Mutations at the interface between a nanobody and a Bacillaceae YopX family protein

The surface covered by the nanobody on its target, a YopX family protein from Bacillaceae, consisted of an acidic turn beside a hydrophobic patch of aromatic and leucine side chains. Nothing was tested in the laboratory; all structures and effects on binding were computed.

Target sequence: MNEIKFRGLDADGNWFIGSHLKTGTGMHYIVPQNVIGSLPQYSVRAETVGQYSGLVDIKGNQIYNADLIKDDENFIWEVCYKQGVFYAKCDDLLALQILSTVNLYGVVIGNIHEHPELLTA

Starting nanobody sequence: EVQLQESGGGLVQAGGSLRLSCAASGSTSNLGPMGWYRQAPGKQREVVAVIYRSGRAFYVDSVKGRFTISRDNAKNTVYLQMNSLKPEDTAVYYCNVKPKDDSTKSEWGKGTLVTVSS

Folding the sequences together gives this model.
């Protein structure tokens, strides 16, 4: 089952998951998909909007764009979206791999928006 | 300290094969990932292949199916079998090793030139 969804972070630091809406004025919203009744629209910071990759890590956690994955040798891989493909990038190894080569050998431990220090340690 | 010595480079015709070797010596008791990187003239150094101590390996897309990395942990040696060589594989190939417990430190070899003629 292909699941199409996005996440985004609001000004108060809350994540929302659902459909992504971009207005003609450049505002970004996340609309949760599993609500009954009115559909709330949560304003989120544009740079934090990330698509679900369709892949899970070794523990079954869903992997989104901008996630950080720690692998079986403790290297940290940043998930990125390039030209229609999800990649994992590790600067310590000077490596860029298609996400499917990495996801089942590691666990999501954070993301670049909340945990930028994990890339500099 | 760890010293790395690459060997096996040279001039080869397109479609040919070469086998690179890199032996680590010195303080080799706790080596982690080993790898091959290359740098063509005027380009940045890029990963070719990396092999973890466990034997798990990954490659840059342009060499998948043609190159095979392997390691002998007892000899602290990493190998790169390069088949079906193309002119775009021409570069200086560098060996790299990282300590198992400190990914921010690495040791580099001096490089071995591979030239693939058309």
């Amino acid at each position: 089952m292909n699941e199409i969804k996005f996440r985004g972070l609001d000004a108060d630091g809350n994540w929302f998951i659902g459909s992504h809406l971009k207005t003609g004025t450049g505002m970004h919203y996340i609309v949760p998909q599993n609500v009954i009744g009115s559909l709330p629209q949560y304003s989120v910071r544009a740079e934090t909007v990330g698509q679900y990759s369709g892949l899970v890590d070794i523990k079954g956690n869903q992997i989104y764009n901008a996630d950080l994955i720690k692998d079986d040798e403790n290297f940290i891989w940043e998930v990125c979206y390039k030209q229609g493909v999800f990649y994992a990038k590790c600067d310590d190894l000077l490596a860029l791999q298609i996400l499917s080569t990495v996801n089942l050998y590691g666990v999501v431990i954070g993301n670049i928006h909340e945990h930028p220090e994990l890339l500099t340690a | 300290e760890v010293q790395l010595q690459e060997s096996g480079g040279g001039l080869v015709q397109a479609g040919g094969s070469l086998r690179l070797s890199c032996a680590a010596s010195g303080s080799t008791s706790n080596l982690g990932p080993m790898g091959w990187y290359r740098q063509a003239p005027g380009k940045q150094r890029e990963v070719v292949a990396v092999i973890y101590r466990s034997g798990r390996a990954f490659y840059v897309d342009s060499v998948k199916g043609r190159f095979t990395i392997s390691r002998d942990n007892a000899k602290n040696t990493v190998y790169l079998q390069m088949n079906s060589l193309k002119p775009e594989d021409t570069a200086v190939y560098y060996c790299n090793v990282k300590p198992k417990d400190d990914s921010t430190k690495s040791e580099w070899g001096k490089g071995t030139l591979v030239t693939v003629s058309s």

Residues were numbered sequentially along each chain, not by an antibody scheme. In the starting model, CDR2 of the binder met the acidic turn, target Asp71, Asp72 and Glu73, through Tyr52 and Arg56. The patch, including target Phe75, Trp77, Leu93, Leu94 and Ala95, was covered by binder Pro33 in CDR1, Phe58 in CDR2, Lys98 and Ser103 in CDR3, and framework Tyr37 and Val47. Each trial was made on the working design, the best up to that point, and compared with it.

1. R53T/S103P changed Arg53 in CDR2, which grazed target Glu73, and Ser103, which lay against target Phe75 and hydrogen-bonded to Asp92. The calculation favored the pair, and it entered the working design. Thr53 hydrogen-bonded to Glu73 through both backbone and side chain, while Pro103 kept the Phe75 contact but gave up the Asp92 bond. A short hydroxyl side chain probably suited the carboxylate, although proline may also have helped by stiffening CDR3.

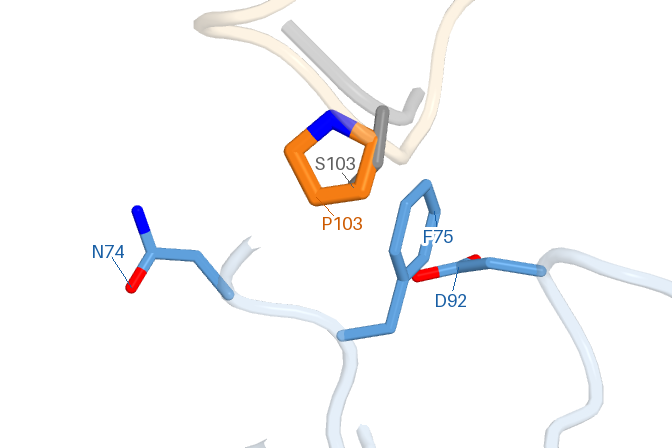
S103P is shown with target Asn74, Phe75 and Asp92, the old side chain in gray, the new in orange and target residues in blue. Throughout, dashed lines are the polar contacts of just the one model drawn; the description keeps to bonds found in a majority of the models.

2. G32R/Y52A replaced Gly32 in CDR1, at the fringe of target Glu73, and Tyr52, which hydrogen-bonded to target Asp71 and rested against Asp71, Asp72 and Glu73. The variant was strongly disfavored and could not be placed reliably on the target. Loss of the tyrosine ring and hydroxyl was a plausible cause, though Arg32 may have contributed.

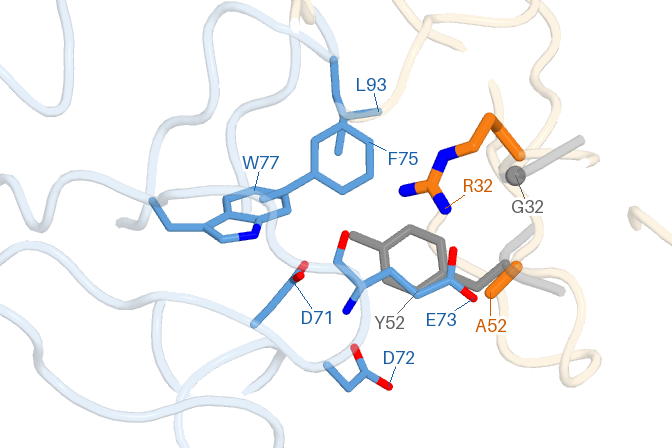
Y52A and G32R are overlaid on the earlier design's pose near target Asp71, Asp72 and Glu73.

3. Y52R/S54K put positive charges in place of Tyr52, on the acidic turn, and CDR2 Ser54, which scarcely reached target Glu73. The modelled interface deteriorated sharply, leaving no dependable binding geometry. Charge complementary to the turn was apparently no substitute for the fit of the original residues.

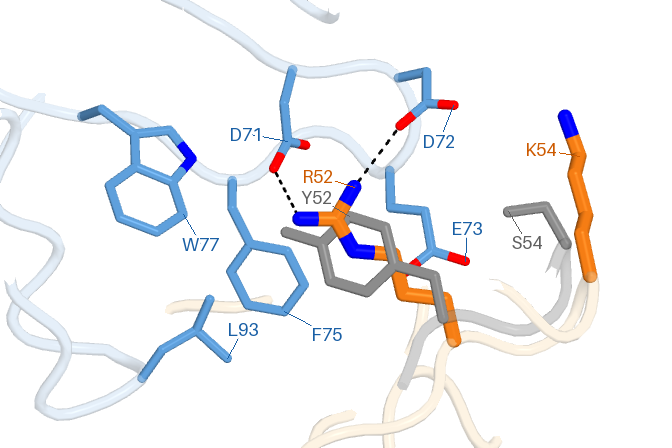
Y52R and S54K are shown with target Asp71, Asp72 and Glu73.

4. Y52R/P103E combined the same replacement of Tyr52, the partner of target Asp71, with a mutation of Pro103, which covered target Phe75. The calculation heavily disfavored it, and the arrangement of the complex was uncertain. Arg52, shared with trial 3, was the common suspect, but a carboxylate beside the Phe75 ring could also have been costly.

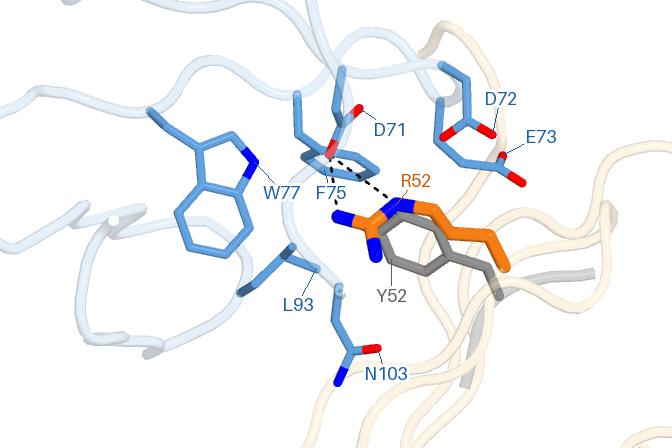
Y52R is shown with target Asp71, Glu73, Phe75 and Trp77.

5. Y52W/F58L altered Tyr52 on the acidic turn and Phe58, which was seated against target Trp77, Leu93, Ala95 and Gln97. A large deterioration of the modelled interface followed. Trp52 touched Glu73 and Leu93 but lost the Asp71 hydrogen bond, and Leu58 retained only Trp77 and Gln97. A new contact between binder Val50 and target Leu93 evidently did not make up for the missing hydroxyl and reduced coverage.

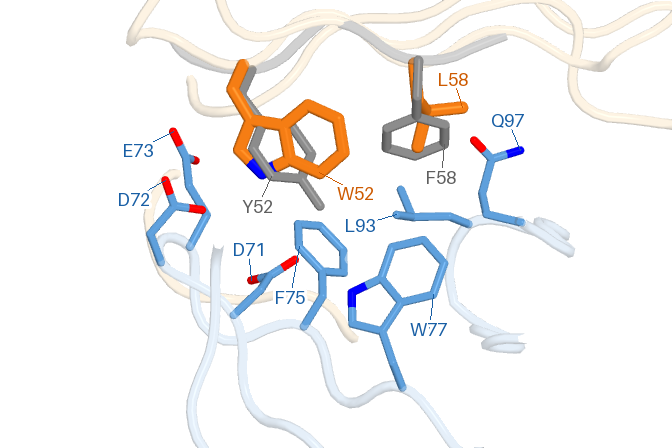
Y52W and F58L are shown with target Asp71, Trp77, Leu93 and Gln97.

6. S54M/R56M substituted methionine for Ser54, marginal to target Glu73, and for Arg56, which formed salt bridges with target Asp71 and Asp72 and leaned on Tyr105. The pair was strongly disfavored, and no credible complex emerged. Methionine is long and flexible but uncharged, so loss of the salt bridges was the likelier explanation.

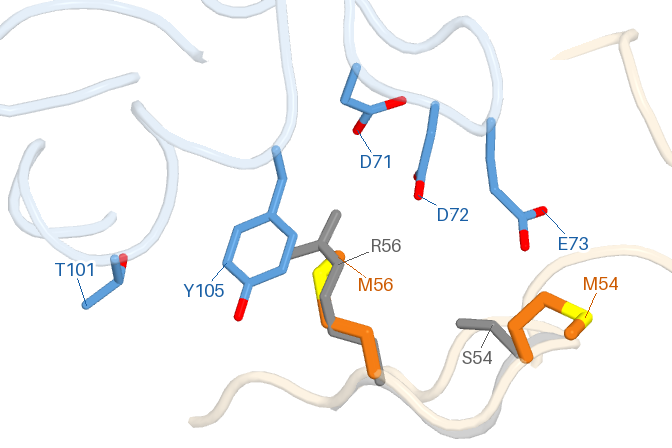
R56M and S54M are shown with target Asp71, Asp72, Glu73 and Tyr105.

7. Y52E/F58Y exchanged the tyrosine bonded to target Asp71 for glutamate and added a hydroxyl to the ring lying on target Trp77 and Leu93. The modelled interface deteriorated severely, and contacts could not be assigned. Glu52 was probably repelled by the acidic turn; the effect of Tyr58 alone remained unknown.

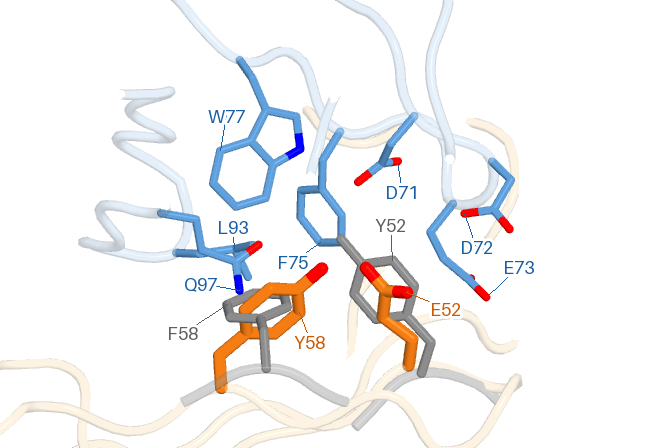
Y52E and F58Y are shown with target Asp71, Glu73, Trp77 and Gln97.

8. P99S/S106G changed Pro99 and Ser106 in CDR3, neither of which made persistent contact with the target. The modelled interface improved, and both mutations were carried forward. The new residues likewise made no lasting contact, but the backbone of binder Ser54 gained a hydrogen bond to target Glu73, and Tyr52 lost its contact with target Asp72. A more flexible CDR3 may have let the binder settle differently, although local contacts did not explain the gain.

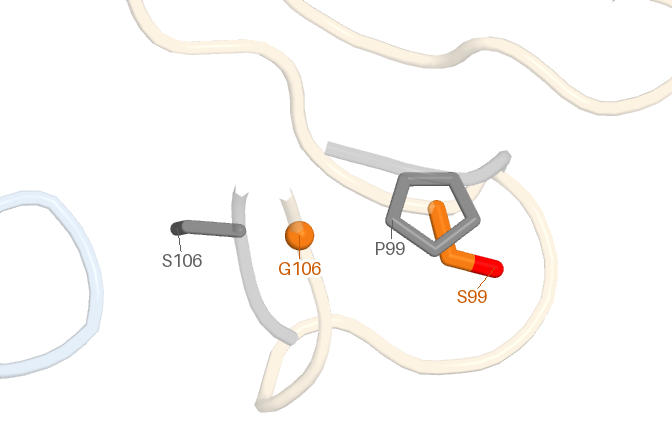
P99S and S106G are shown, with no target residue near enough to draw.

9. R56L/T104R removed the arginine paired with target Asp71 and Asp72 and introduced one at CDR3 Thr104, which touched target Ala121. This was disfavored by a wide margin. Leu56 kept only target Tyr105, and the Ser54 bond to Glu73 disappeared. Arg104 formed a salt bridge with target Asp92, bonded to the Leu119 backbone and contacted Thr120 and Ala121. These additions around the target's C-terminus seemed unable to replace the salt bridges at the turn.

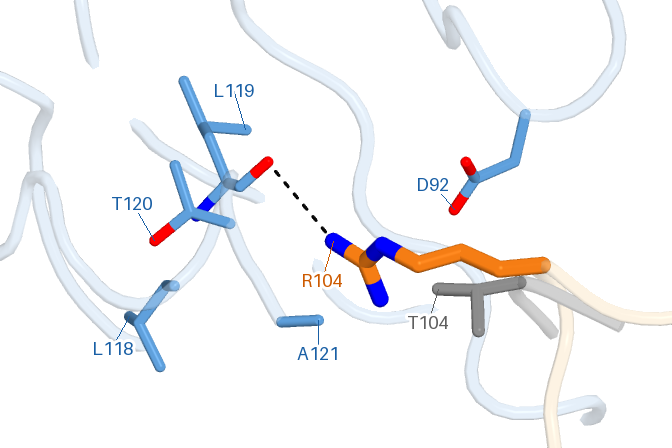
T104R is shown with target Asp92, Leu119, Thr120 and Ala121.

10. G32K/T53R placed lysine at Gly32, just within reach of target Glu73, and restored arginine at Thr53, which was hydrogen-bonded to that glutamate. The calculation disfavored the change. Lys32 lay against Glu73 and Tyr52 regained target Asp72, but Arg53 kept only the backbone bond, and the Ser54 bond was lost. The result was consistent with a role for the threonine hydroxyl, without isolating it.

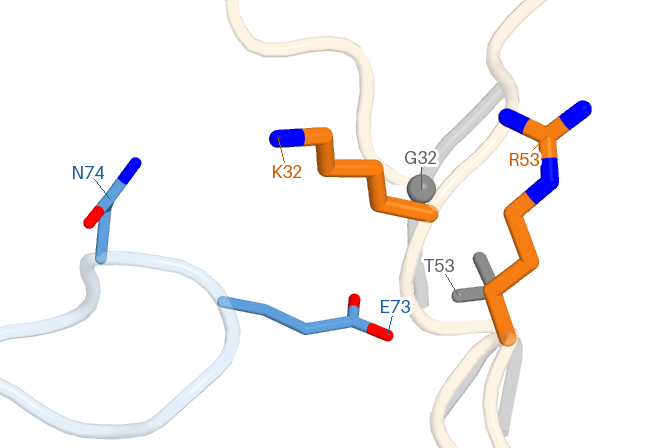
T53R and G32K are shown with target Glu73 and Asn74.

11. F58D/T104N replaced Phe58, on the hydrophobic patch, and Thr104, beside target Ala121. The modelled interface deteriorated greatly, and the binder's position became ill-defined. Aspartate at position 58 would remove aromatic packing and bring a charge against target Trp77 and Leu93, which probably mattered more than the milder change at 104.

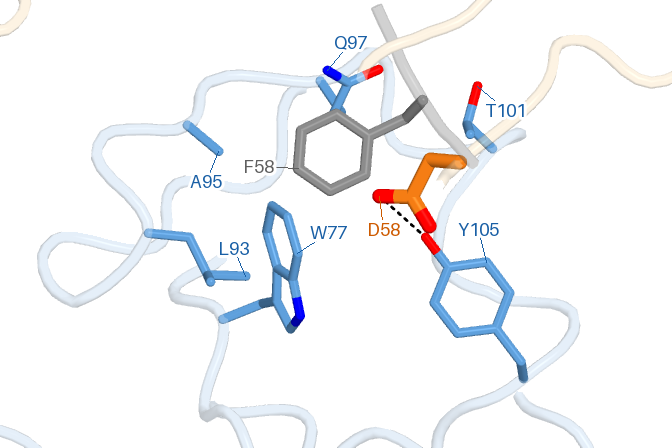
F58D is shown with target Trp77, Leu93, Ala95 and Gln97.

12. G32D/S54D introduced aspartates at Gly32, which brushed target Glu73, and Ser54, whose backbone bonded to it. The calculation strongly disfavored the variant and gave no trustworthy placement. Both carboxylates would have flanked Glu73, making electrostatic repulsion a reasonable inference.

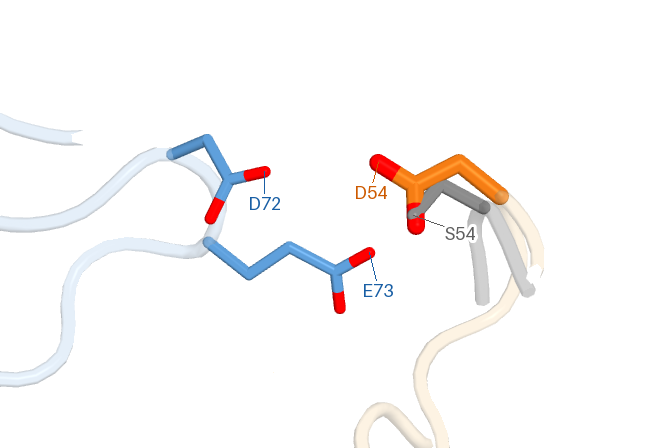
S54D is overlaid on the earlier design's pose beside target Asp72 and Glu73.

13. T53V/T104I put aliphatic side chains in place of Thr53, bonded to target Glu73, and Thr104, next to target Ala121. The modelled interface deteriorated markedly. Val53 preserved the backbone bond and packing but not the side-chain bond, while Ile104 only skimmed target Asp92 and Ala121. Because valine closely matches threonine in shape, the result again pointed to the hydroxyl at 53, although Ile104 may have shared responsibility.

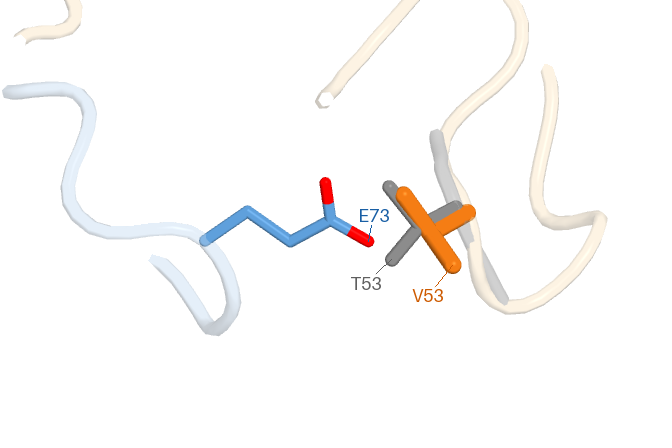
T53V is shown with target Glu73.

14. Y52K/P103V changed Tyr52, in contact with target Asp71 and Glu73, and Pro103, which by then lay against target Asn74 and Phe75. The pair was heavily disfavored, with no well-defined complex. Like arginine, a flexible lysine seemed unable to stand in for the phenol ring, though the loss of proline was not assessed separately.

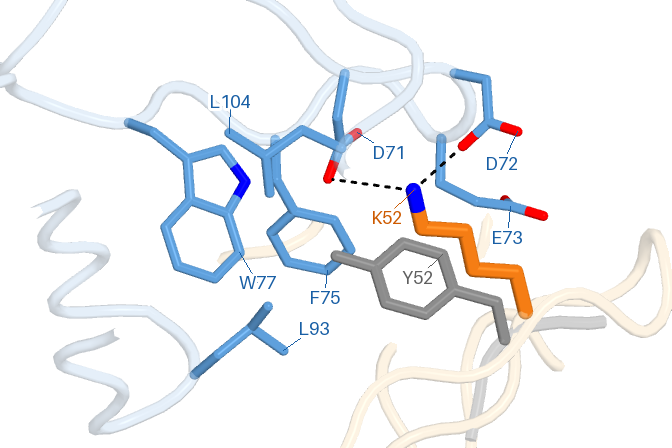
Y52K is shown with target Asp71, Glu73, Phe75 and Trp77.

15. P33S/T104S placed serines at Pro33, on target Phe75, and Thr104, on target Ala121. The calculation was essentially indifferent, and the working design was kept. Ser33 still touched Phe75 and added a backbone bond to target Glu73, whereas Ser104 left Ala121 and hardly reached Asp92. Binder Val50 gained contact with target Leu93, and Tyr52 with target Asp72 and Phe75, but the Ser54 bond was lost. Gains and losses may have cancelled.

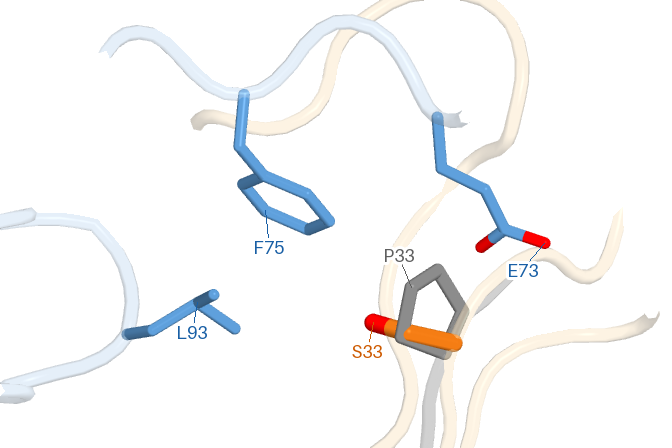
P33S is shown with target Glu73, Phe75 and Leu93.

16. S54R/K98R replaced Ser54, backbone-bonded to target Glu73, and Lys98, which lay across target Phe75 and Leu93 and bonded to the Asp92 backbone. The variant was disfavored. Arg54 made only glancing contact with target Asp72 and Glu73, and Arg98 kept the packing without the bond. The hydrogen bond lost at either site could have accounted for the decline.

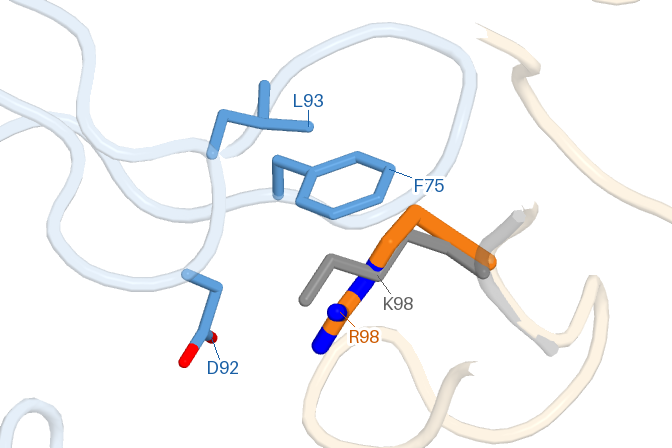
K98R is shown with target Phe75, Asp92 and Leu93.

17. R56Y/F58H altered Arg56, the partner of target Asp71 and Asp72, and Phe58, on target Trp77 and its neighbors. The modelled interface deteriorated steeply, and no reliable orientation was found. Tyrosine cannot form salt bridges, and histidine is smaller and more polar than phenylalanine, so both parts of the site were probably affected.

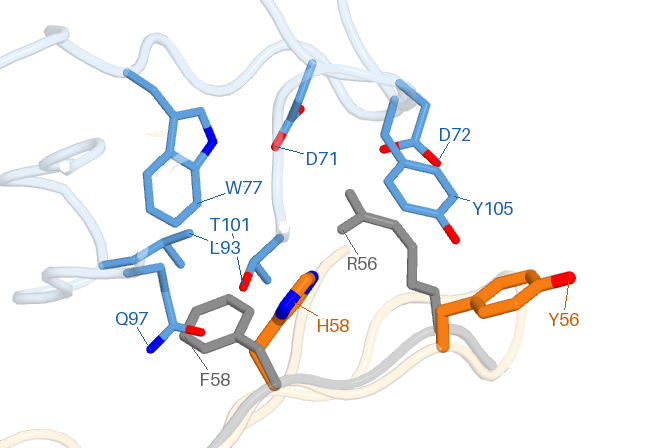
F58H and R56Y are overlaid on the earlier design's pose with target Asp71, Asp72, Trp77 and Leu93.

The best design overall was that of trial 8, carrying R53T/P99S/S103P/S106G. The calculation strongly favored it over the starting nanobody, and its interface was predicted with moderate confidence.

Final nanobody sequence: EVQLQESGGGLVQAGGSLRLSCAASGSTSNLGPMGWYRQAPGKQREVVAVIYTSGRAFYVDSVKGRFTISRDNAKNTVYLQMNSLKPEDTAVYYCNVKSKDDPTKGEWGKGTLVTVSS

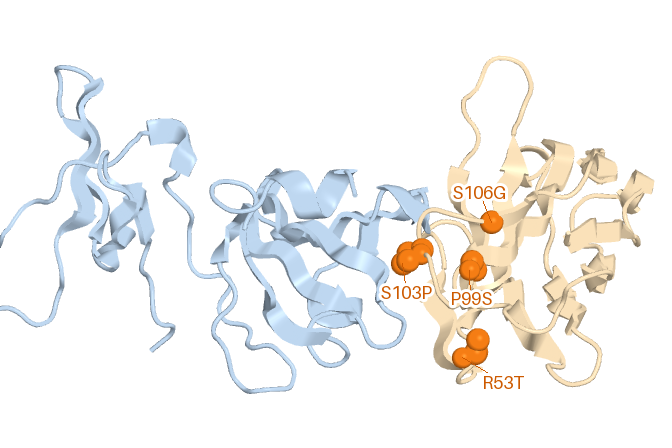
The final complex is shown with the target in pale blue, the binder in pale orange and side chains that differ from the start as orange spheres.

At the acidic turn, the predictions favored a binder whose CDR2 supplied Tyr52 for ring packing and a hydrogen bond to target Asp71, Thr53 for a short hydroxyl donor to Glu73, and Arg56 for salt bridges to Asp71 and Asp72. The small Ser54 added a backbone bond to Glu73. On the hydrophobic patch, they favored a nonpolar aromatic ring at binder position 58 and a lysine at 98 reaching the target Asp92 backbone, with Pro103 against target Phe75. Framework Tyr37 and Val47 covered target Leu94, and the Tyr59 backbone bonded to target Gln97, but these were never varied. Serines at binder positions 33 and 104 were tolerated together, and Ser99 with Gly106 helped without steady target contact.

Because mutations came in pairs, these individual assignments remained inferences. The predictions argued against replacing Tyr52, even with tryptophan or a cation, removing the charge at 56 or the hydroxyl at 53, and making position 58 smaller or more polar. Variants with acidic residues facing the turn were disfavored, as were those that added positive charge around it, suggesting that this surface called for precisely placed hydrogen bonds and salt bridges more than for overall charge.